The target is a ferric uptake regulator of the Fur family from Acidaminococcus, possibly a single domain of the protein.

Target sequence: MLSPKELSEILKAKGMKITPQRLEVYRAFTGPEEHPTATEIYEKVRLQMPTLSFATIYQSLGFFCRLHLLQTIDVGDGVMRYDVEPRPHPHFRCEQCGKVFNLDFTYHKHLDQDVAKKTGFTIRCHQTYFLGTCRECQK

Starting minibinder sequence: PSILKKAMKEAEKRLNAAKSPEEFTQIALELFVDFLKKQGPNDEKAVNEFQMLILKLYKKNKVGPNVIIPKMMPALDKARKKAAKAAGIKPQ

Computed backbone of the complex, before any changes:
């Protein structure tokens, strides 16, 4: 996760500006362990900038995704979530509490290659998620 | 009752009666596009309030909002560009 200075330097090197609304959207992420929805980011940013619209916040999230500073993740529940770790990695969703966890497992490039060989498709990436019950919900 | 309040009342009625996630999303987008035509796309407070109601109804009815958000945002952008062109203002 980038500091405000690091973020500003990356954007400046790309010939881009960091606006106050973009900074507040990025700052709404507290670390790589959270996977907020656009609505959750909207609610957090409103605490600092109460006049910002959902559309502006959504556009800011899209901006960071296009720059590969965020990614969107899908864990099978029809809810779009964002991740400040833009590199693909596996996730887990607890079916009891809905919490999403990062999994410390290697991204399996071999799977992309095997699918490409069998299908003839060009494979850009894949996402892996697991479903079940987290340790807290097992108590 | 304002355009916003009438739209919100209609959205609650129609979306709570939807029989599938596909019908829910079709109705939600229809209602949003119609609202933009009547209210105007540049009333940010009203547009935001209606969007947040739609998302709340998705959550209440346990329908994943994943499909509707990427449909509502281009619809809003298109409506704003159309309104800017009609007013002689260049779009951003």
């Amino acid at each position: 996760m980038l500091s405000p200075k690091e973020l500003s330097e990356i954007l400046k090197a790309k010939g881009m500006k960091i606006t106050p609304q973009r900074l507040e959207v990025y700052r709404a992420f507290t670390g790589p362990e959270e996977h907020p929805t656009a609505t959750e980011i909207y609610e957090k940013v409103r605490l600092q900038m109460p006049t910002l619209s959902f559309a502006t916040i959504y556009q800011s999230l899209g901006f960071f995704c296009r720059l590969h500073l965020l990614q969107t993740i899908d864990v099978g529940d029809g809810v779009m979530r964002y991740d400040v770790e833009p590199r693909p990695h596996p996730h887990f969703r607890c079916e009891q509490c809905g919490k999403v966890f990062n999994l410390d497992f290697t991204y399996h490039k071999h799977l992309d290659q095997d699918v490409a060989k069998k299908t003839g498709f060009t494979i850009r990436c894949h996402q892996t998620y697991f479903l079940g019950t987290c340790r807290e919900c097992q108590k | 009752p304002s355009i916003l309040k009438k739209a919100m009342k209609e959205a609650e009625k129609r979306l709570n009666a939807a029989k599938s996630p596909e019908e829910f999303t079709q109705i939600a987008l229809e209602l949003f596009v119609d609202f933009l035509k009547k209210q105007g796309p540049n009333d940010e407070k009203a547009v935001n309030e209606f969007q947040m109601l739609i998302l709340k109804l998705y959550k209440k009815n346990k329908v994943g909002p994943n499909v509707i958000i990427p449909k509502m945002m281009p619809a809003l952008d298109k409506a704003r560009k159309k309104a800017a062109k009609a007013a002689g203002i260049k779009p951003q």

All structures here are computed, so every effect on binding is a prediction and not a measurement.

The first design makes two swaps in the starting binder, Gln51Met and Pro91Asn, and is a far better predicted binder. In helix 3, Gln51 only grazes target Phe54 and Ala55, and Met51 keeps a light contact with Phe54. Position 91, in helix 4, has no lasting contact with either residue in place. A nonpolar methionine may suit the aromatic ring better than an amide does, but the contacts hardly explain so large a gain, and neither swap can be credited alone. This design becomes the parent, the best so far, on which further swaps are made.

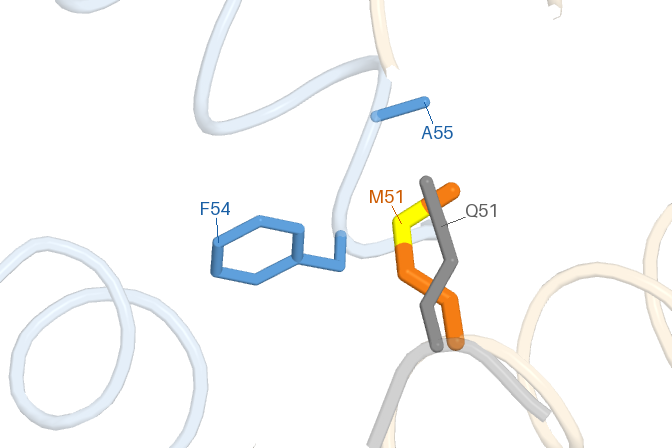
Gln51Met is shown beside target Phe54 and Ala55, with the old side chain gray, the new one orange and the target's residues blue. These views use one predicted model apiece and draw its polar contacts as dashes; only those that persist from model to model count as bonds in the text.

Pro65Thr, in the binder loop between helices 3 and 4, gives a better predicted binder than the parent. Pro65 merely brushes target Gly78 and Val79, whereas Thr65 forms a backbone-to-backbone hydrogen bond with Gly78. Proline lacks an amide hydrogen and restricts the main chain, so replacing it probably helps the two loops pair. The swap is carried forward.

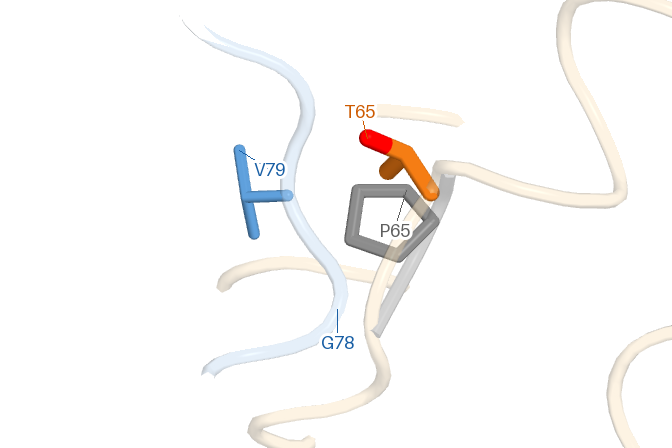
Pro65Thr is shown with target Gly78 and Val79.

With Asp77Lys in binder helix 4, predicted binding is essentially unchanged. Neither side chain holds a contact with the target, which is consistent with a charge reversal here making little difference. The parent stays as it is.

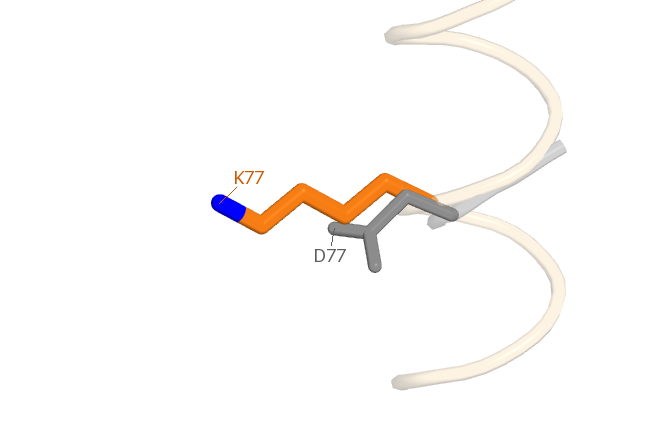
Asp77Lys is shown with no target residue near enough to draw.

Combining Leu55Gln and Leu76Met produces a far poorer predicted binder. In the parent, Leu55 of helix 3 rests against target Phe54, and Leu76 of helix 4 just reaches target Ala55. The variant cannot be placed reliably on the target, so its contacts are unknown. Putting a polar amide where leucine covers an aromatic ring is a plausible cause, though the two swaps are not separated. Both are dropped.

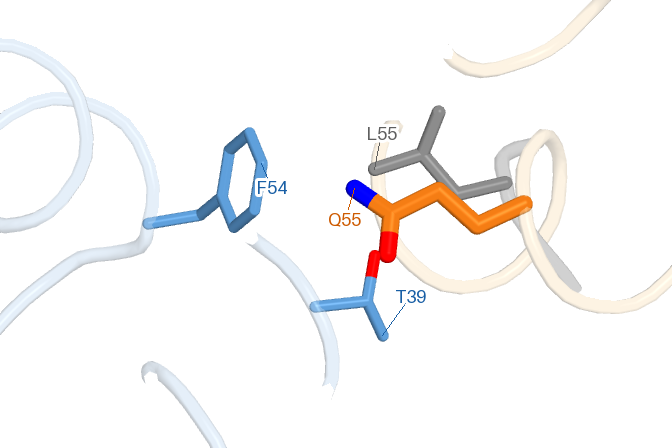
Leu55Gln is overlaid on the parent's pose, near target Thr39 and Phe54.

The design carrying Met51Leu, Met52Tyr, Asn66Lys and Leu76Glu is a far poorer predicted binder. In the current parent, Met51 sits against target Phe54, and Met52 against both Tyr42 and Phe54. Binder Asn66 hydrogen-bonds to the backbone of target Gly78 and Met80 and lies along that loop, Val79 included, while Leu76 skims target Ala55. No dependable binding mode emerges for the variant. Disturbing the aromatic patch and the loop together may be too much, but the loss cannot be assigned to one swap, and none is kept.

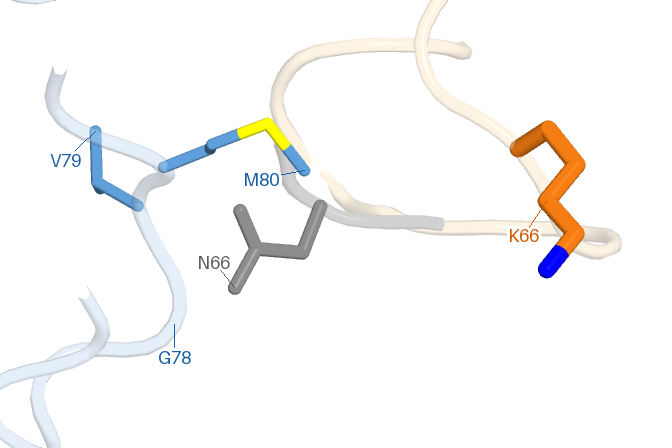
Asn66Lys is laid onto the parent's pose beside target Gly78, Val79 and Met80.

Met52Gln with Ile69Asp makes a far poorer predicted binder. The parent's Met52 covers target Tyr42 and Phe54, and its Ile69, in helix 4, fits against target Phe54 and Tyr58. The variant's position on the target is uncertain. Both swaps replace a nonpolar group with a polar one, and burying an amide or a carboxylate without a partner is costly, which could explain the result. The parent is retained.

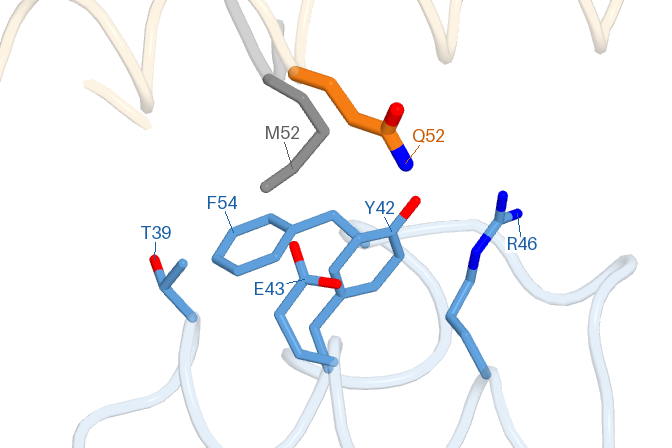
Met52Gln is superimposed on the parent's pose with target Thr39, Tyr42, Glu43, Arg46 and Phe54.

Glu49Asp leaves the design neither a better nor a poorer predicted binder. Although position 49 lies in helix 3 near interface residues, neither acid engages the target steadily. Shortening the side chain while keeping its charge appears to matter little, and the swap is not adopted.

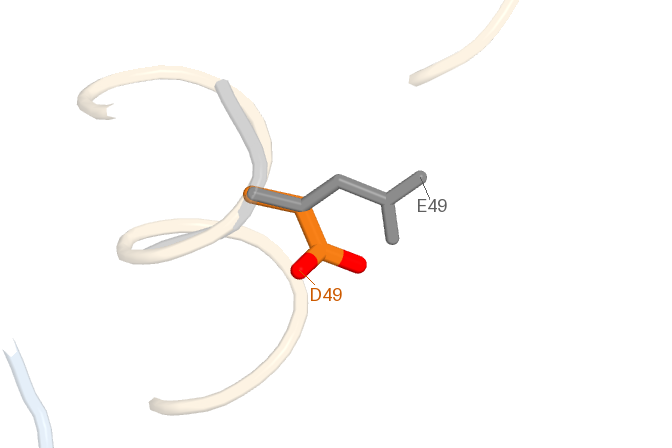
Glu49Asp appears with no target residue within drawing range.

Asn91Leu yields a poorer predicted binder. This position near the binder's C terminus has no persistent target contact before or after, so the contacts do not explain the loss. The result is a further reason not to assume that Met51 accounts for the first design's whole gain. Asn91 stays.

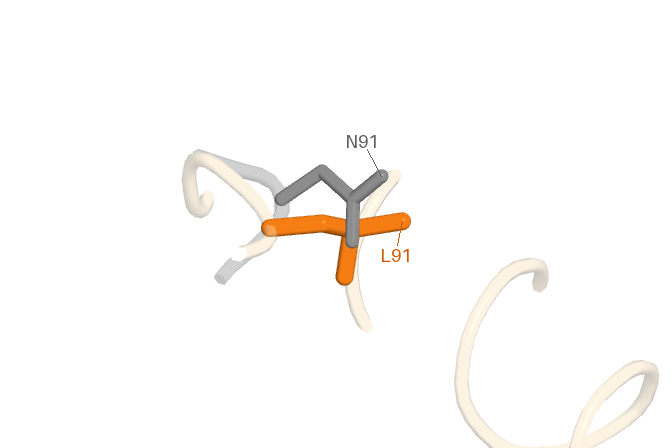
Asn91Leu is shown without target residues, as none lies close enough.

Together, Lys5Glu, Leu53Tyr, Pro74Lys and Asp77Lys make a better predicted binder. Position 5 is in helix 1, position 53 in helix 3 and the other two in helix 4, and none has a stable target contact in either design. Any benefit is presumably indirect: removing a proline may steady helix 4, or the redistributed charges may suit the fold. Asp77Lys makes no clear difference alone, and the other swaps are not isolated. All four pass into the new parent.

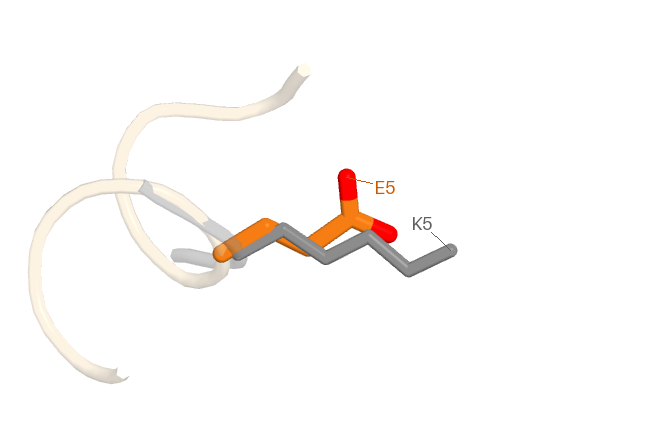
Lys5Glu is pictured with no target residue close enough to include.

Swapping Thr65Ile and Ile69Pro at once gives a far poorer predicted binder. The parent uses Thr65 for a main-chain hydrogen bond to target Gly78, and Ile69 for contact with target Phe54 and Tyr58. The variant has no trustworthy docked arrangement. Proline could distort the early part of helix 4 while also removing isoleucine's fit against the rings, although the loop swap may contribute. Neither is retained.

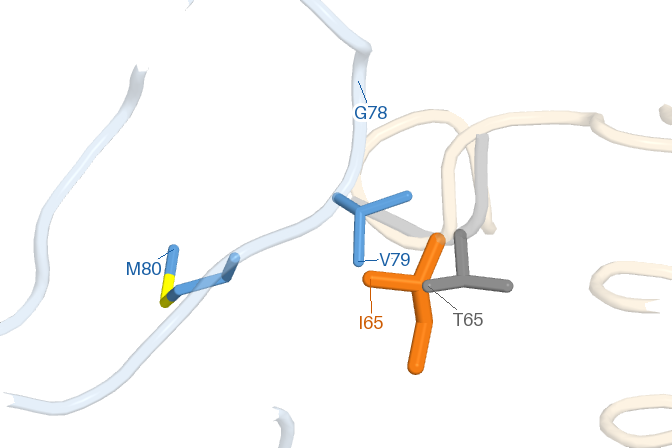
Thr65Ile is placed on the parent's pose next to target Gly78, Val79 and Met80.

The pair Pro70Ile and Met73Phe, both in helix 4, results in a poorer predicted binder. Locally little changes: position 70 still only grazes target Tyr58, and Phe73 meets target Phe54, Ala55 and Tyr58 as methionine does. Farther away, binder Asn66 loses hydrogen bonds to the backbone of target Gly78 and Met80, along with its contact with Val79. This suggests that changes in the helix can shift how the neighboring loop sits. The parent is unchanged.

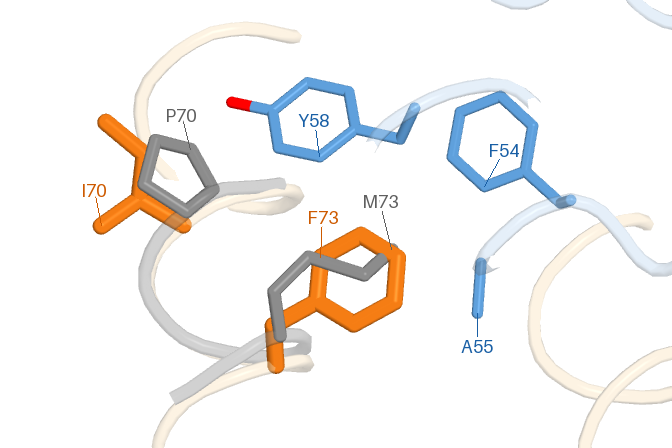
Met73Phe and Pro70Ile are shown with target Phe54, Ala55 and Tyr58.

A design with Asn48Val, Met51Phe, Thr65Met and Ile69Tyr is a far poorer predicted binder. In the parent, Asn48 of helix 3 hydrogen-bonds to target Tyr42 and the backbone of Phe54 while resting on Ser53. Binder Met51 and Ile69 both contact target Phe54, and Thr65 pairs with target Gly78. The variant's placement is too uncertain to give contacts. Valine's side chain cannot make asparagine's hydrogen bonds, and the new rings may crowd the site, but their shares of the loss are unknown. All four swaps are discarded.

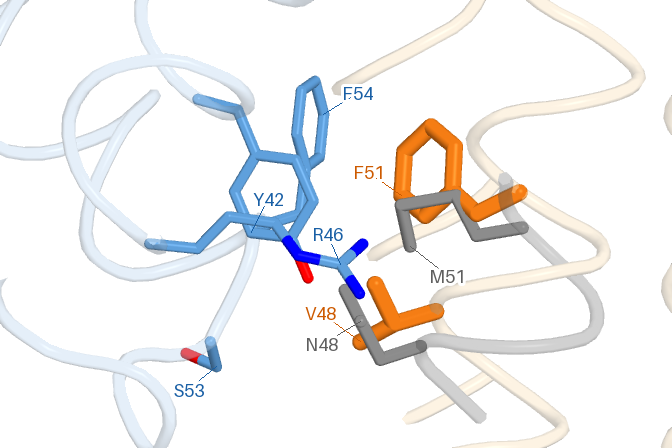
Asn48Val and Met51Phe are drawn with target Tyr42, Arg46, Ser53 and Phe54.

On its own, Met73Phe gives a poorer predicted binder. Both residues lie against target Phe54, Ala55 and Tyr58, so no lost partner accounts for the difference. Flexible methionine may follow this surface better than a rigid ring does. The swap is therefore unfavorable even without Pro70Ile, although the Asn66 losses seen with that pair do not recur. Met73 is kept.

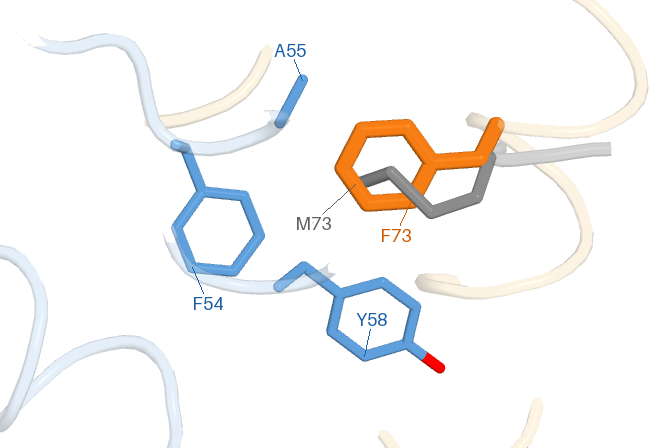
Met73Phe is shown against target Phe54, Ala55 and Tyr58.

The single swap Ile69Phe makes the design a far poorer predicted binder. Phe69 still contacts target Phe54 and Tyr58, the same partners as Ile69, so the contacts alone do not explain the drop. A reasonable inference is that shape matters here as well as hydrophobicity, with compact, branched isoleucine fitting where a ring does not. The designs containing aspartate, proline or tyrosine here agree, though each carries other swaps. The parent keeps Ile69.

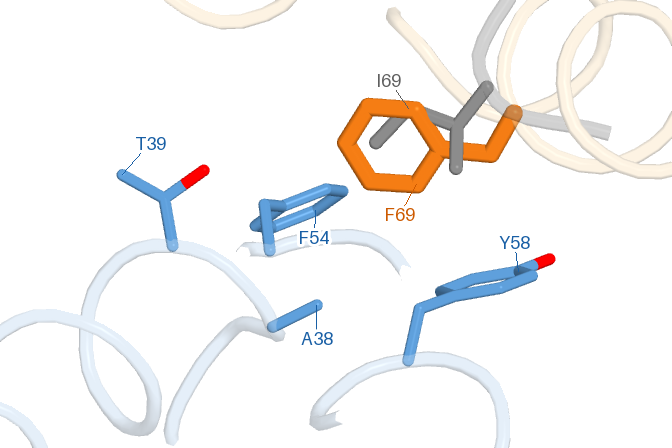
Ile69Phe is shown among target Ala38, Thr39, Phe54 and Tyr58.

Introducing Pro41Ala, Met51Phe, Gly64Asn and Thr65Val leads to a poorer predicted binder. Binder loop position 41 has no steady contact either way, and Phe51 maintains the contact with target Phe54. Where Gly64 only skims the target loop, Asn64 presses on Gly78 and hydrogen-bonds to its backbone. However, Val65 no longer holds the target, and binder Asn66 loses its main-chain hydrogen bond and packing with Gly78. Binder Met73 also trades target Phe54 for Gln59. The new bond seems not to repay the disrupted pairing, and the design is set aside.

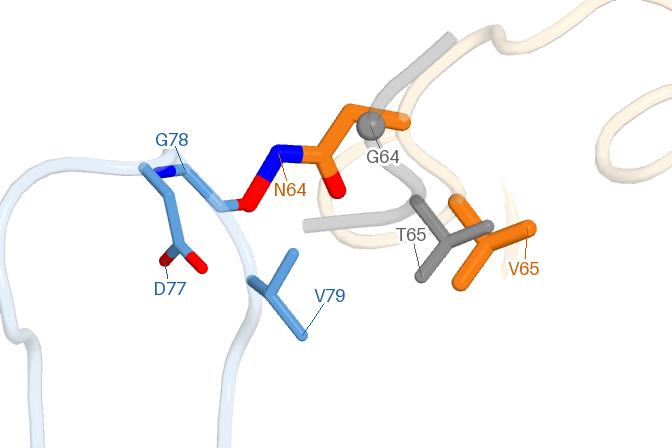
Gly64Asn and Thr65Val are shown with target Asp77, Gly78 and Val79.

Gly64Gln alone produces a poorer predicted binder. Gly64 lightly touches target Asp77, Gly78 and Val79, and glutamine still brushes Asp77 and Gly78. The larger change is next door: binder Thr65 and Asn66 both lose their main-chain hydrogen bonds to target Gly78, and Asn66 comes away from Val79. Since the Asn64 design also loses this pairing, glycine probably permits a loop shape or close approach that these side chains hinder. Gly64 remains.

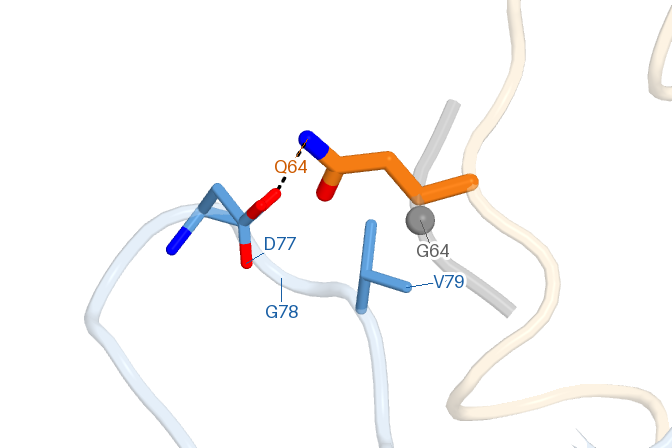
Gly64Gln is drawn beside target Asp77, Gly78 and Val79.

With Met52Leu, Leu55Phe, Asn66Lys and Leu76Met, the design is a far poorer predicted binder. The parent's Met52 and Leu55 help enclose target Phe54, Asn66 grips the target loop from Gly78 to Met80, and Leu76 grazes target Ala55. Modeling finds no convincing placement for the variant. The helix swaps stay nonpolar but alter shape, and a long, charged lysine is unlikely to reproduce asparagine's hydrogen bonds. Both designs containing Asn66Lys fare badly, yet neither isolates it. These swaps are not carried forward.

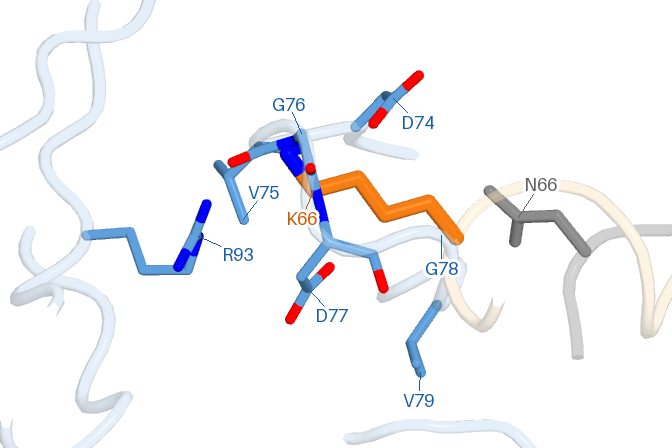
Asn66Lys is overlaid on the parent's pose with target Asp74, Val75, Gly76, Asp77, Gly78, Val79 and Arg93.

The best design overall carries Lys5Glu, Gln51Met, Leu53Tyr, Pro65Thr, Pro74Lys, Asp77Lys and Pro91Asn. It is a far better predicted binder than the starting design, and its interface is modeled with confidence.

Final sequence: PSILEKAMKEAEKRLNAAKSPEEFTQIALELFVDFLKKQGPNDEKAVNEFMMYILKLYKKNKVGTNVIIPKMMKALKKARKKAAKAAGIKNQ

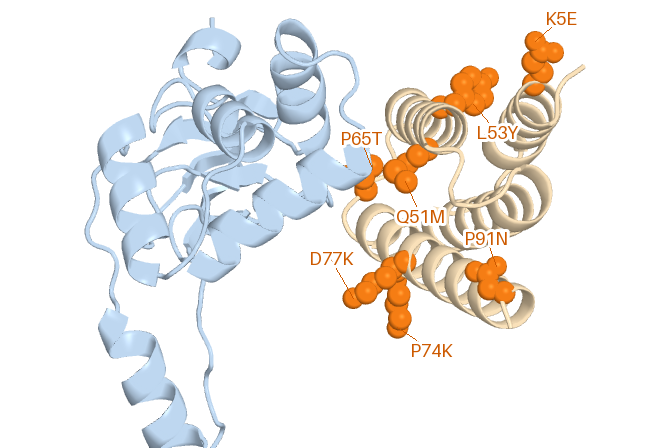
The whole final complex is shown with the target pale blue, the binder pale orange and the side chains that differ from the start as orange spheres.

The predictions favor a binder that holds two parts of this target. One is the aromatic patch of target Tyr42, Phe54 and Tyr58, which is best served by flexible or branched nonpolar side chains: binder Met51, Met52, Leu55, Ile69 and Met73. Beside them, the small amide of binder Asn48 hydrogen-bonds to target Tyr42 and the Phe54 backbone. The other is the target loop from Gly78 to Met80, where the favored binder has glycine at 64, threonine in place of proline at 65 for main-chain pairing, and asparagine at 66 to bond with the target's backbone.

The predictions most directly disfavor phenylalanine at binder positions 69 and 73 and glutamine at 64. With less certainty, because the swaps come in groups, they also argue against polar or charged residues at 52, 55 and 69, proline at 69, and replacing Asn48 or Asn66. Away from the interface, they prefer asparagine to leucine at 91 and favor Glu5, Tyr53, Lys74 and Lys77 as a set, for reasons the contacts do not reveal.